Q: A tryptophan on a strand of the target, among other aromatic side chains, marks this site. The target is protocatechuate 3,4-dioxygenase from Burkholderiales, possibly just one domain, and the binder is a 64-residue minibinder.

Target sequence: MSQPTPALPITSSQTIGPFPHEGWRWAFDAGNAARPVQITGRVFDGDGVPVSDAVLEAWVPGAEAGAAVPGLPGLYRTHTADDGTFGFALPHHGIANEPACYVVVFARGLLKHQFTAVYLADDPSAPLLKQVPAERRATLLAQPAAGGGHTWDLHLQGPAETVFFDFS

Starting binder: QNRVKIEDPERILKLFMERLELYAKAAQKILEKLANGDGKLTEEEIELLISFGQFVEFFEEQFR

Modelled complex:
């Protein structure tokens, strides 16, 4: 049956206030001119509970920017913190009709990895957005944040479920 | 769930296949470092190997 209990207590390195883990920490180094697109958010399960053990990989079209992982241009990987939050600082690519990034989500307990895309603005001509029913497109749109950057929450299941795509 | 089937997947698949090749080349370099005794892996190198394994799983799931 389901596991309703949230993730258990964490080592000190995993619970440090506004800098919960290494991947999220670079989002707070927001002065990096090479990676001006900043996206933060939280991952939720179907019951609205934050998911503390998710890994997100962002794949930026164009593949030319500095990667967080050596030798993989355009790949940026992060983990959710204990409260389910995550952050990316990404390069801007300027390619028409492409999302800001493609996202693959990995989480313990999921039998299948999830694939989605994040857009910084509604673009009805974008191929992936055109396929999405209009009432669900908002789940792929990151929203401007008051302090700069964008927020984008990811809902794995439930009535607010983020649109995920299948290849087959 | 309410998945959306990609109508024209070949462009995105080509992107993923190109990235898988880059992953494999990066992972190979890291494994050669170990085989040559050139010191221990950095945290970033370890994370790349884990990420490669997860991406291979993801890729296989899409095309089973």
């Amino acid at each position: 049956m389901s596991q309703p209990t949230p993730a258990l207590p964490i080592t000190s390195s995993q619970t440090i206030g506004p800098f919960p883990h290494e991947g999220w920490r670079w989002a707070f180094d927001a002065g990096n001119a090479a990676r001006p697109v900043q996206i933060t958010g939280r991952v939720f399960d179907g019951d609205g509970v934050p998911v503390s053990d998710a890994v997100l990989e962002a794949w930026v079209p164009g593949a030319e920017a500095g990667a967080a992982v050596p030798g993989l241009p355009g790949l940026y990987r992060t983990h959710t913190a204990d409260d389910g939050t995550f952050g990316f600082a990404l390069p801007h690519h300027g390619i028409a009709n492409e999302p800001a990034c493609y996202v693959v989500v990995f989480a313990r307990g999921l039998l299948k990895h999830q694939f989605t895309a994040v857009y910084l603005a509604d673009d009805p001509s974008a191929p992936l957005l055109k396929q999405v029913p209009a009432e669900r497109r908002a789940t792929l749109l990151a929203q401007p944040a008051a302090g700069g950057g964008h927020t984008w929450d990811l809902h794995l299941q439930g009535p607010a479920e983020t649109v995920f795509f299948d290849f087959s | 769930q309410n998945r959306v089937k990609i109508e024209d997947p070949e462009r995105i698949l080509k992107l993923f296949m190109e990235r898988l090749e880059l992953y494999a080349k990066a992972a190979q370099k890291i494994l050669e470092k170990l085989a040559n005794g050139d010191g221990k892996l950095t945290e970033e190198e370890i994370e790349l190997l884990i990420s490669f394994g997860q991406f291979v799983e993801f890729f296989e799931e899409q095309f089973r």

How do they fit together?

A: The binder's opening loop runs alongside the target's C-terminal tail, and its two helices lie across the region around that tryptophan, Trp59. Every structure and binding effect here is computed, not measured. Each design is made from, and compared with, the current lead, initially the starting binder.

Q: Is the binder predicted to bind better with p.Lys5His?

A: Yes, better. In the binder's loop, Lys5 touches target Ser168 and makes a backbone hydrogen bond to Gln131. His5 instead rests against target Phe167, perhaps because one ring suits another. Binder Leu15 and Phe16 also gain contact with target Trp59. This becomes the current lead.

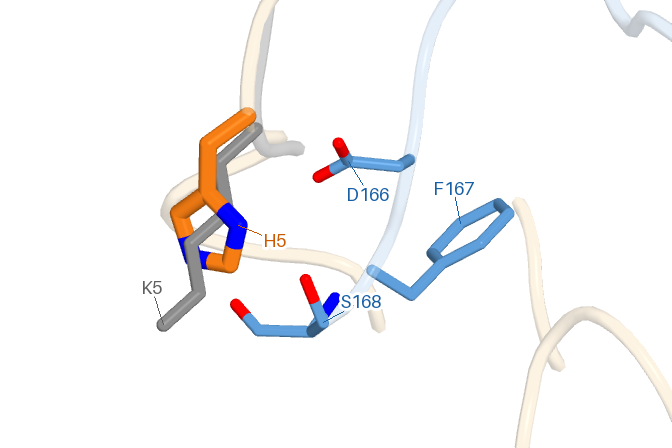
Close-up of p.Lys5His by target Asp166, Phe167 and Ser168, with the old side chain gray, the new one orange and target residues blue. Each close-up shows one of several predicted models, with close polar atoms joined by dashes; the text goes by what most predictions agree on, which may be fewer bonds.

Q: Should p.Arg11Gln with p.Ile12Val be considered a gain-of-binding variant?

A: Yes, it gains a great deal of predicted binding. In the first helix, Arg11 forms a salt bridge with target Glu98 and a hydrogen bond to Tyr102. Neutral Gln11 hydrogen-bonds to both, plus the Asn97 backbone. Val12 keeps isoleucine's contacts with target Phe115 and Phe167 and trades Tyr102 for Leu128. Shorter side chains may seat the helix better, though neither can be credited alone. Both carry forward.

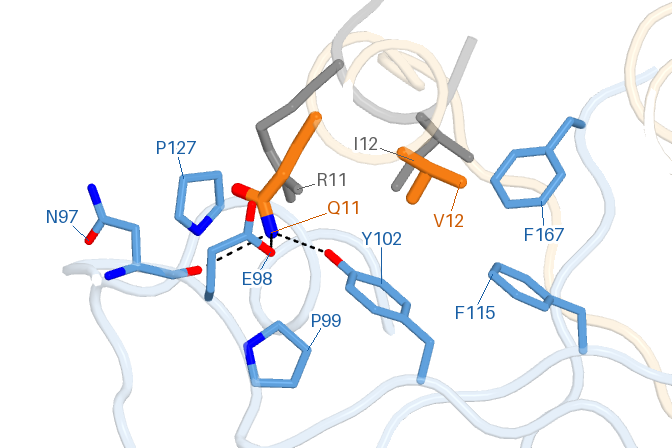
Close-up of p.Arg11Gln and p.Ile12Val near target Asn97, Glu98, Tyr102, Phe115 and Phe167.

Q: Sort p.Lys29Leu with p.Phe58Tyr by prediction: stronger binder, weaker binder, or no change.

A: A much weaker binder. Lys29, in the first helix, hydrogen-bonds to the backbone of target Gly66 and Ala67, which leucine's side chain cannot do. Phe58, in the second, nestles among target Trp59, Val104, His113 and Phe115. Tyrosine keeps only Phe115, perhaps because its hydroxyl fits poorly there. Both are dropped.

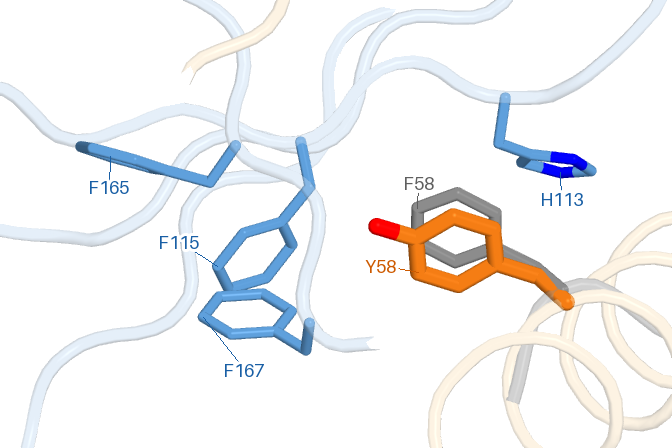
Close-up of p.Phe58Tyr near target His113 and Phe115, with the old binder laid onto the new pose.

Q: Classify the predicted effect of p.Ser51Met with p.Gln54Glu on affinity: enhancing, neutral, or detrimental?

A: Neutral. In the second helix, Ser51 has no steady partner, while methionine reaches target Leu72 and Leu75. Glu54 stays against target Pro18 but loses glutamine's hydrogen bond to its backbone. Gain and loss may cancel, and the current lead stands.

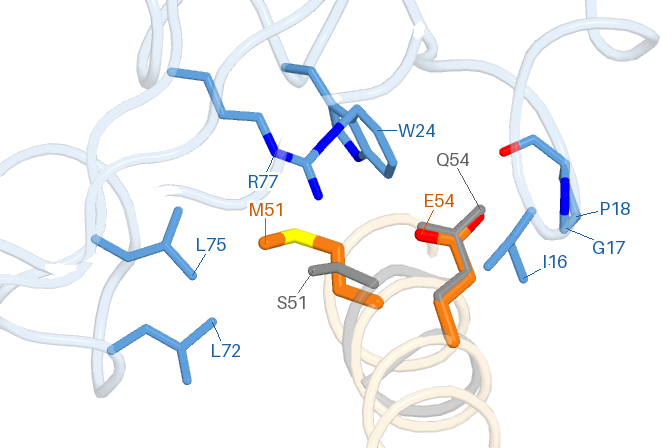
Close-up of p.Ser51Met and p.Gln54Glu near target Pro18, Leu72 and Leu75.

Q: If p.Glu44Gln were made, would you expect a stronger or weaker binder?

A: Neither; it is predicted to be comparable. Glu44, in the second helix, touches target Trp26 and Pro70, and glutamine keeps only Pro70. The charge seems unimportant here. The substitution is not kept.

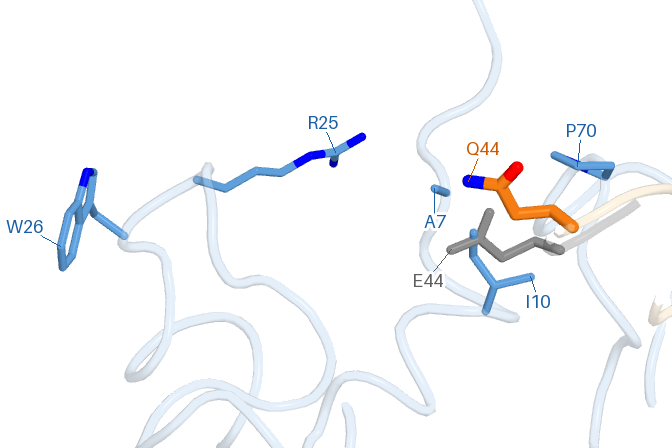
Close-up of p.Glu44Gln beside target Trp26 and Pro70.

Q: Is the target expected to be bound less tightly after p.Glu47Arg with p.Phe55Trp?

A: Yes, far less tightly. Both sit in the second helix. Glu47 lies against target Gly23 and Trp24, whereas arginine only grazes Arg77, a like charge. Trp55 keeps phenylalanine's contact with target Trp59, adding Val104 and a hydrogen bond to Glu57. Repulsion or extra bulk could outweigh those additions. Neither carries forward.

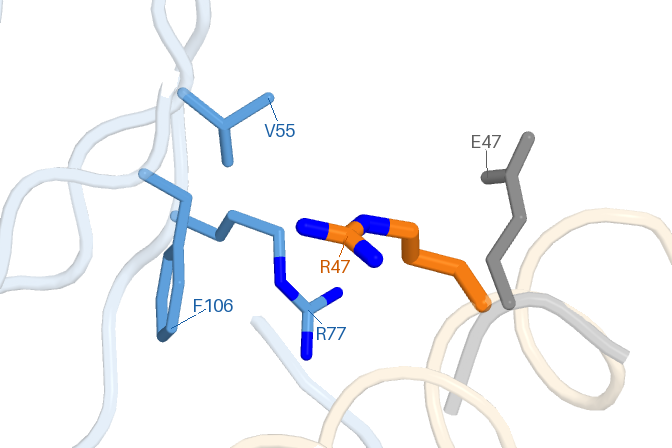
Close-up of p.Glu47Arg near target Arg77 and Phe106, with the old binder laid onto the new pose.

Q: Does the binder bind better, as modelled, with p.Arg19Val and p.Phe58Leu?

A: No, worse. Arg19, in the first helix, lies against target Trp59 and hydrogen-bonds to the backbone of Pro73 and Gly74. Valine touches Trp59 and Leu75 without those bonds. Leu58 loses the ring's contact with target Trp59, and the binder shifts. Two smaller side chains may leave the interface underfilled. The current lead stays.

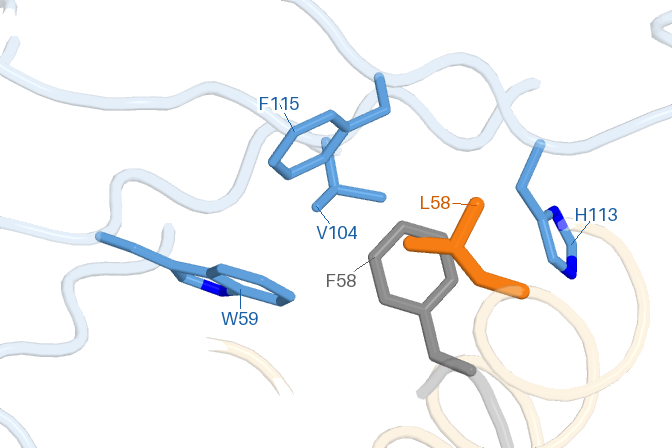
Close-up of p.Phe58Leu among target Trp59, Val104, His113 and Phe115.

Q: Should p.Leu15Met with p.Arg19Met count as a predicted gain-of-binding variant?

A: Yes, it gains binding. One helical turn from position 19, Met15 keeps leucine's target partners, Trp59, Pro61 and Tyr102. Met19 gives up arginine's backbone hydrogen bonds and lies against target Trp59 and Leu75, while binder Tyr23 also reaches Leu75. Flexible, nonpolar chains plausibly mould to this surface, though their shares cannot be separated. This is the new current lead.

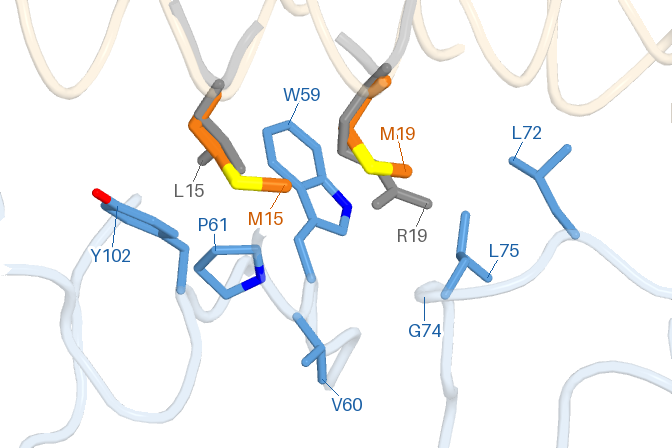
Close-up of p.Leu15Met and p.Arg19Met around target Trp59, Pro61, Leu75 and Tyr102.

Q: Which predicted bin takes p.Val4Pro with p.Ile46Leu: stronger binder, weaker binder, or no change?

A: Weaker binder. Val4 pairs its backbone with target Phe164 and Asp166. Proline still touches target Pro133 and Val163 but lacks an amide hydrogen, and the pairing disappears. Position 46, in the second helix, has no steady contact either way, so proline is the likelier cause. Both are dropped.

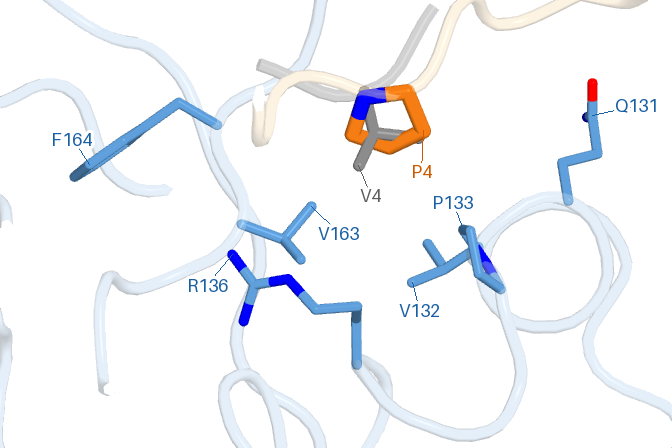
Close-up of p.Val4Pro near target Pro133, Val163 and Phe164.

Q: Is the computed effect of p.Leu22Pro with p.Phe58Leu on affinity enhancing, neutral, or detrimental?

A: Strongly detrimental. Leu22 meets target Ala63, Glu64, Ala65 and Leu72. Proline touches just Ala65 and Pro73, and may distort the first helix. Leu58 keeps target His113 and finds Phe106, but loses Trp59, Val104 and Phe115. Either could be responsible, and neither is kept.

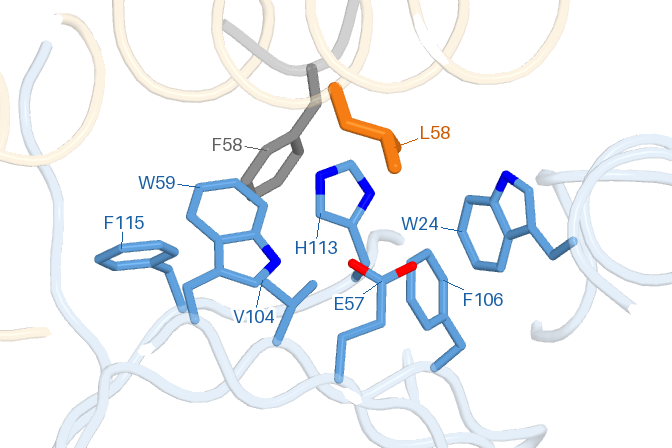
Close-up of p.Phe58Leu near target Trp59, Val104, Phe106, His113 and Phe115.

Q: With p.Lys29His and p.Phe58Leu, would you predict a stronger or weaker binder?

A: Weaker. Histidine loses lysine's hydrogen bonds to target Gly66 and Ala67, perhaps for lack of reach. Leu58 this time loses only target Phe115. Each design with this leucine fares worse, which suggests the ring matters, but each includes another substitution. The current lead holds.

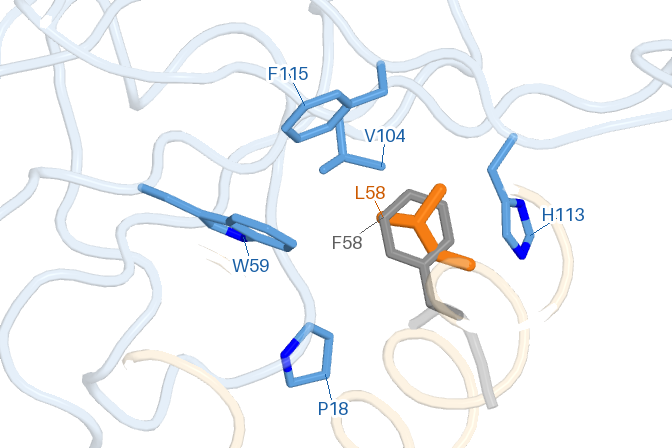
Close-up of p.Phe58Leu beside target Trp59, Val104, His113 and Phe115.

Q: Will the target be bound less tightly, by prediction, after p.Ala26Ile?

A: Yes, much less tightly. Ala26, in the first helix, only brushes target Val69 and Leu72. Isoleucine presses against Leu72, the binder shifts, and its Phe16 loses target Trp59. There seems to be too little room for a bulky, branched side chain, so alanine stays.

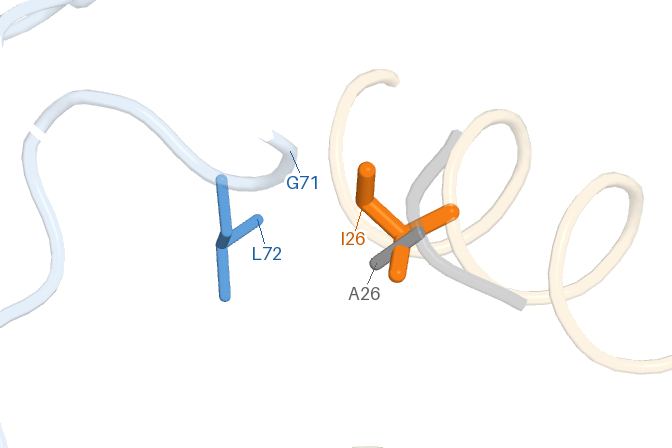
Close-up of p.Ala26Ile by target Gly71 and Leu72, with the old binder laid onto the new pose.

Q: Is the binder predicted to bind better with p.Ile6Lys?

A: No, far worse. Ile6, in the loop, tucks among target Leu128, Gln131, Phe165 and Phe167 and pairs its backbone with Asp166. Lysine loses both phenylalanines and the pairing, and hydrogen bonds from binder Gln1 and Asn2 go too. A charge in this oily hollow probably unseats the loop. Isoleucine stays.

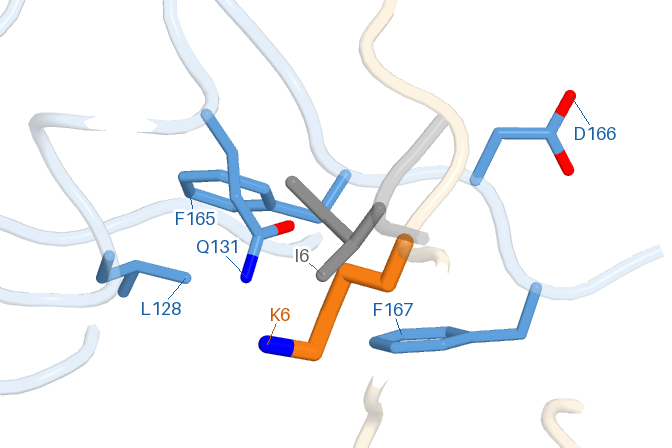
Close-up of p.Ile6Lys among target Leu128, Gln131, Phe165, Asp166 and Phe167.

Q: Should p.Glu43Phe be considered a gain-of-binding variant?

A: No, predicted binding is neutral. Neither side chain at this second-helix position makes steady contact with the target, so the added ring apparently has nothing to grip. It is not kept.

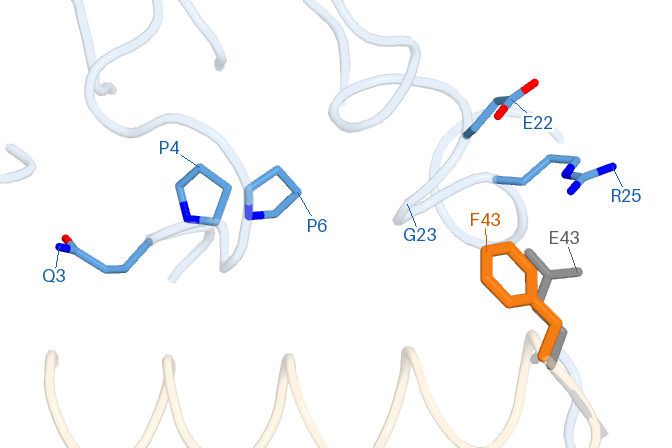
Close-up of p.Glu43Phe with target Glu22, Gly23 and Arg25.

Q: Sort p.His5Tyr with p.Glu45Leu by prediction: stronger binder, weaker binder, or no change.

A: Weaker binder. In the current lead, His5 hydrogen-bonds to the backbone of target Asp166 and Ser168, while tyrosine merely touches Ser168. Binder Arg3 also loses its salt bridge to target Asp166. Leu45, in the second helix, gives up only glutamate's faint contact with target Val69, so the loop seems the likelier cause. Both are dropped.

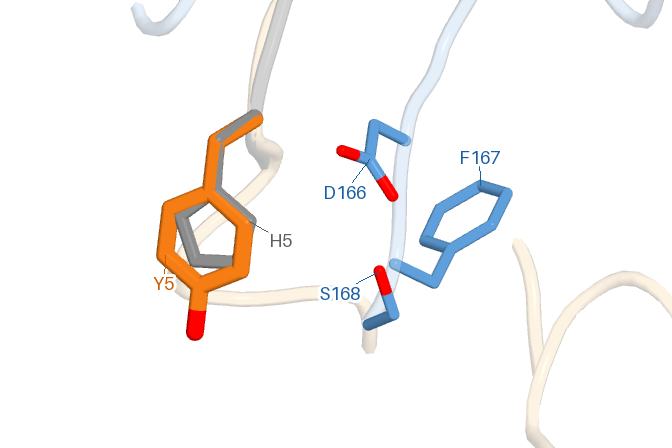
Close-up of p.His5Tyr by target Asp166, Phe167 and Ser168.

Q: Classify the modelled effect of p.Leu22His on affinity: enhancing, neutral, or detrimental?

A: Neutral. Histidine keeps target Leu72 and exchanges Ala63, Glu64 and Ala65 for Pro73, while binder Glu18 gains a hydrogen bond to the target's Ala63 backbone. This loop seems able to accommodate either side chain. The current lead is unchanged.

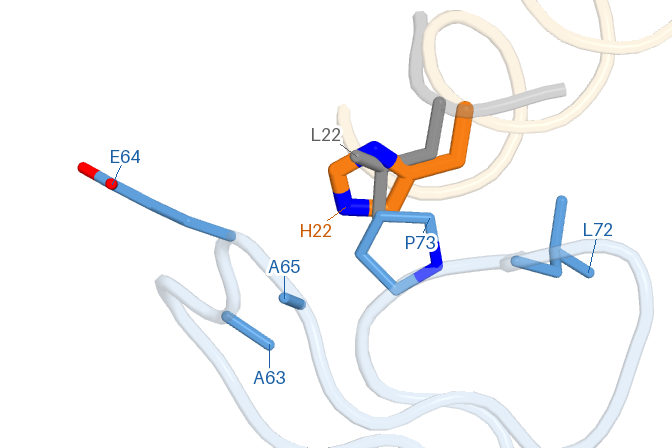
Close-up of p.Leu22His near target Ala63, Glu64, Ala65, Leu72 and Pro73.

Q: If p.Met19Ile and p.Glu47Asp were made, would you expect a stronger or weaker binder?

A: Weaker, as predicted. Ile19 touches target Trp59 and Leu75 just as methionine does, and the shorter acid at 47 swaps target Gly23 for Trp26. Binder Leu22 loses target Ala63 and Leu72, but the contacts do not show which substitution is responsible. Neither carries forward.

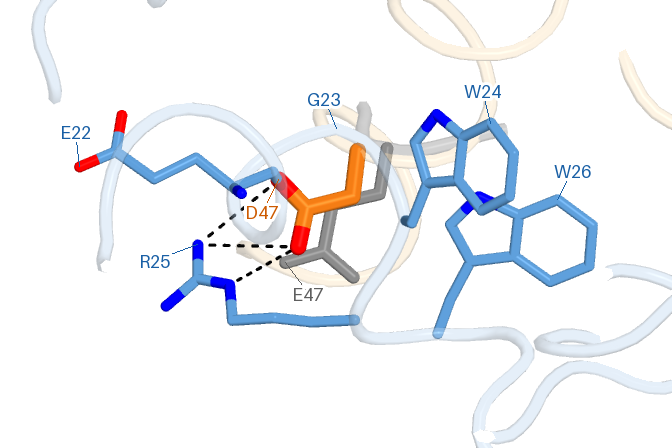
Close-up of p.Glu47Asp near target Gly23, Trp24 and Trp26.

Q: Is the target expected to be bound less tightly after p.Met19Tyr?

A: Yes, far less tightly. Tyrosine keeps target Trp59 and Leu75 and even adds hydrogen bonds to the Val60 and Gly74 backbone. However, binder Lys29 loses its bond to target Gly66, and binder Glu44 and Leu48 lose target Trp26. The rigid ring may fit locally at the expense of the helices' overall seating. Methionine stays.

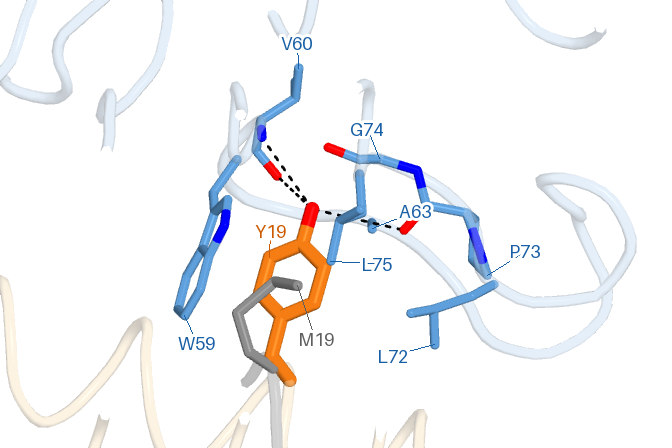
Close-up of p.Met19Tyr among target Trp59, Val60, Gly74 and Leu75.

Q: Which design is best overall?

A: The one combining p.Lys5His, p.Arg11Gln, p.Ile12Val, p.Leu15Met and p.Arg19Met. It is predicted to bind far better than the starting binder, with a confidently modelled interface.

Final binder: QNRVHIEDPEQVLKMFMEMLELYAKAAQKILEKLANGDGKLTEEEIELLISFGQFVEFFEEQFR

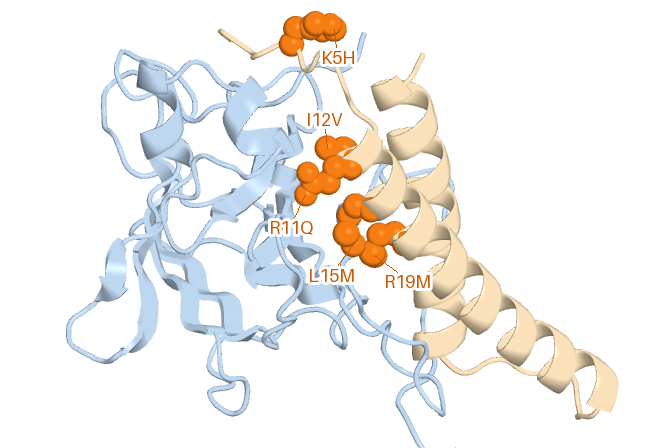
The whole final complex, with the target pale blue, the binder pale orange and side chains that differ from the start as orange spheres.

Q: What does this target want from a binder?

A: The predictions favor a loop that pairs with the target's tail: a backbone amide hydrogen at binder position 4, hydrogen-bonding histidine at 5, and nonpolar isoleucine at 6 against target Phe165 and Phe167. In the first helix, they favor polar Gln11 by target Glu98 together with compact Val12, and flexible methionines at 15 and 19 against target Trp59. Alanine suits position 26. Lys29, reaching the target's backbone, and Phe58, among its aromatic residues, look worth keeping, though neither is changed in isolation.

The predictions most clearly disfavor lysine at binder position 6, tyrosine at 19 and isoleucine at 26. From paired substitutions, they also caution against proline at 4 or 22, branched side chains at 19, and arginine at 47 alongside tryptophan at 55. Positions 43 and 44 tolerate the changes tried, without benefit. Overall, they favor side chains that fit without disturbing the rest of the interface over ones that simply add local contacts.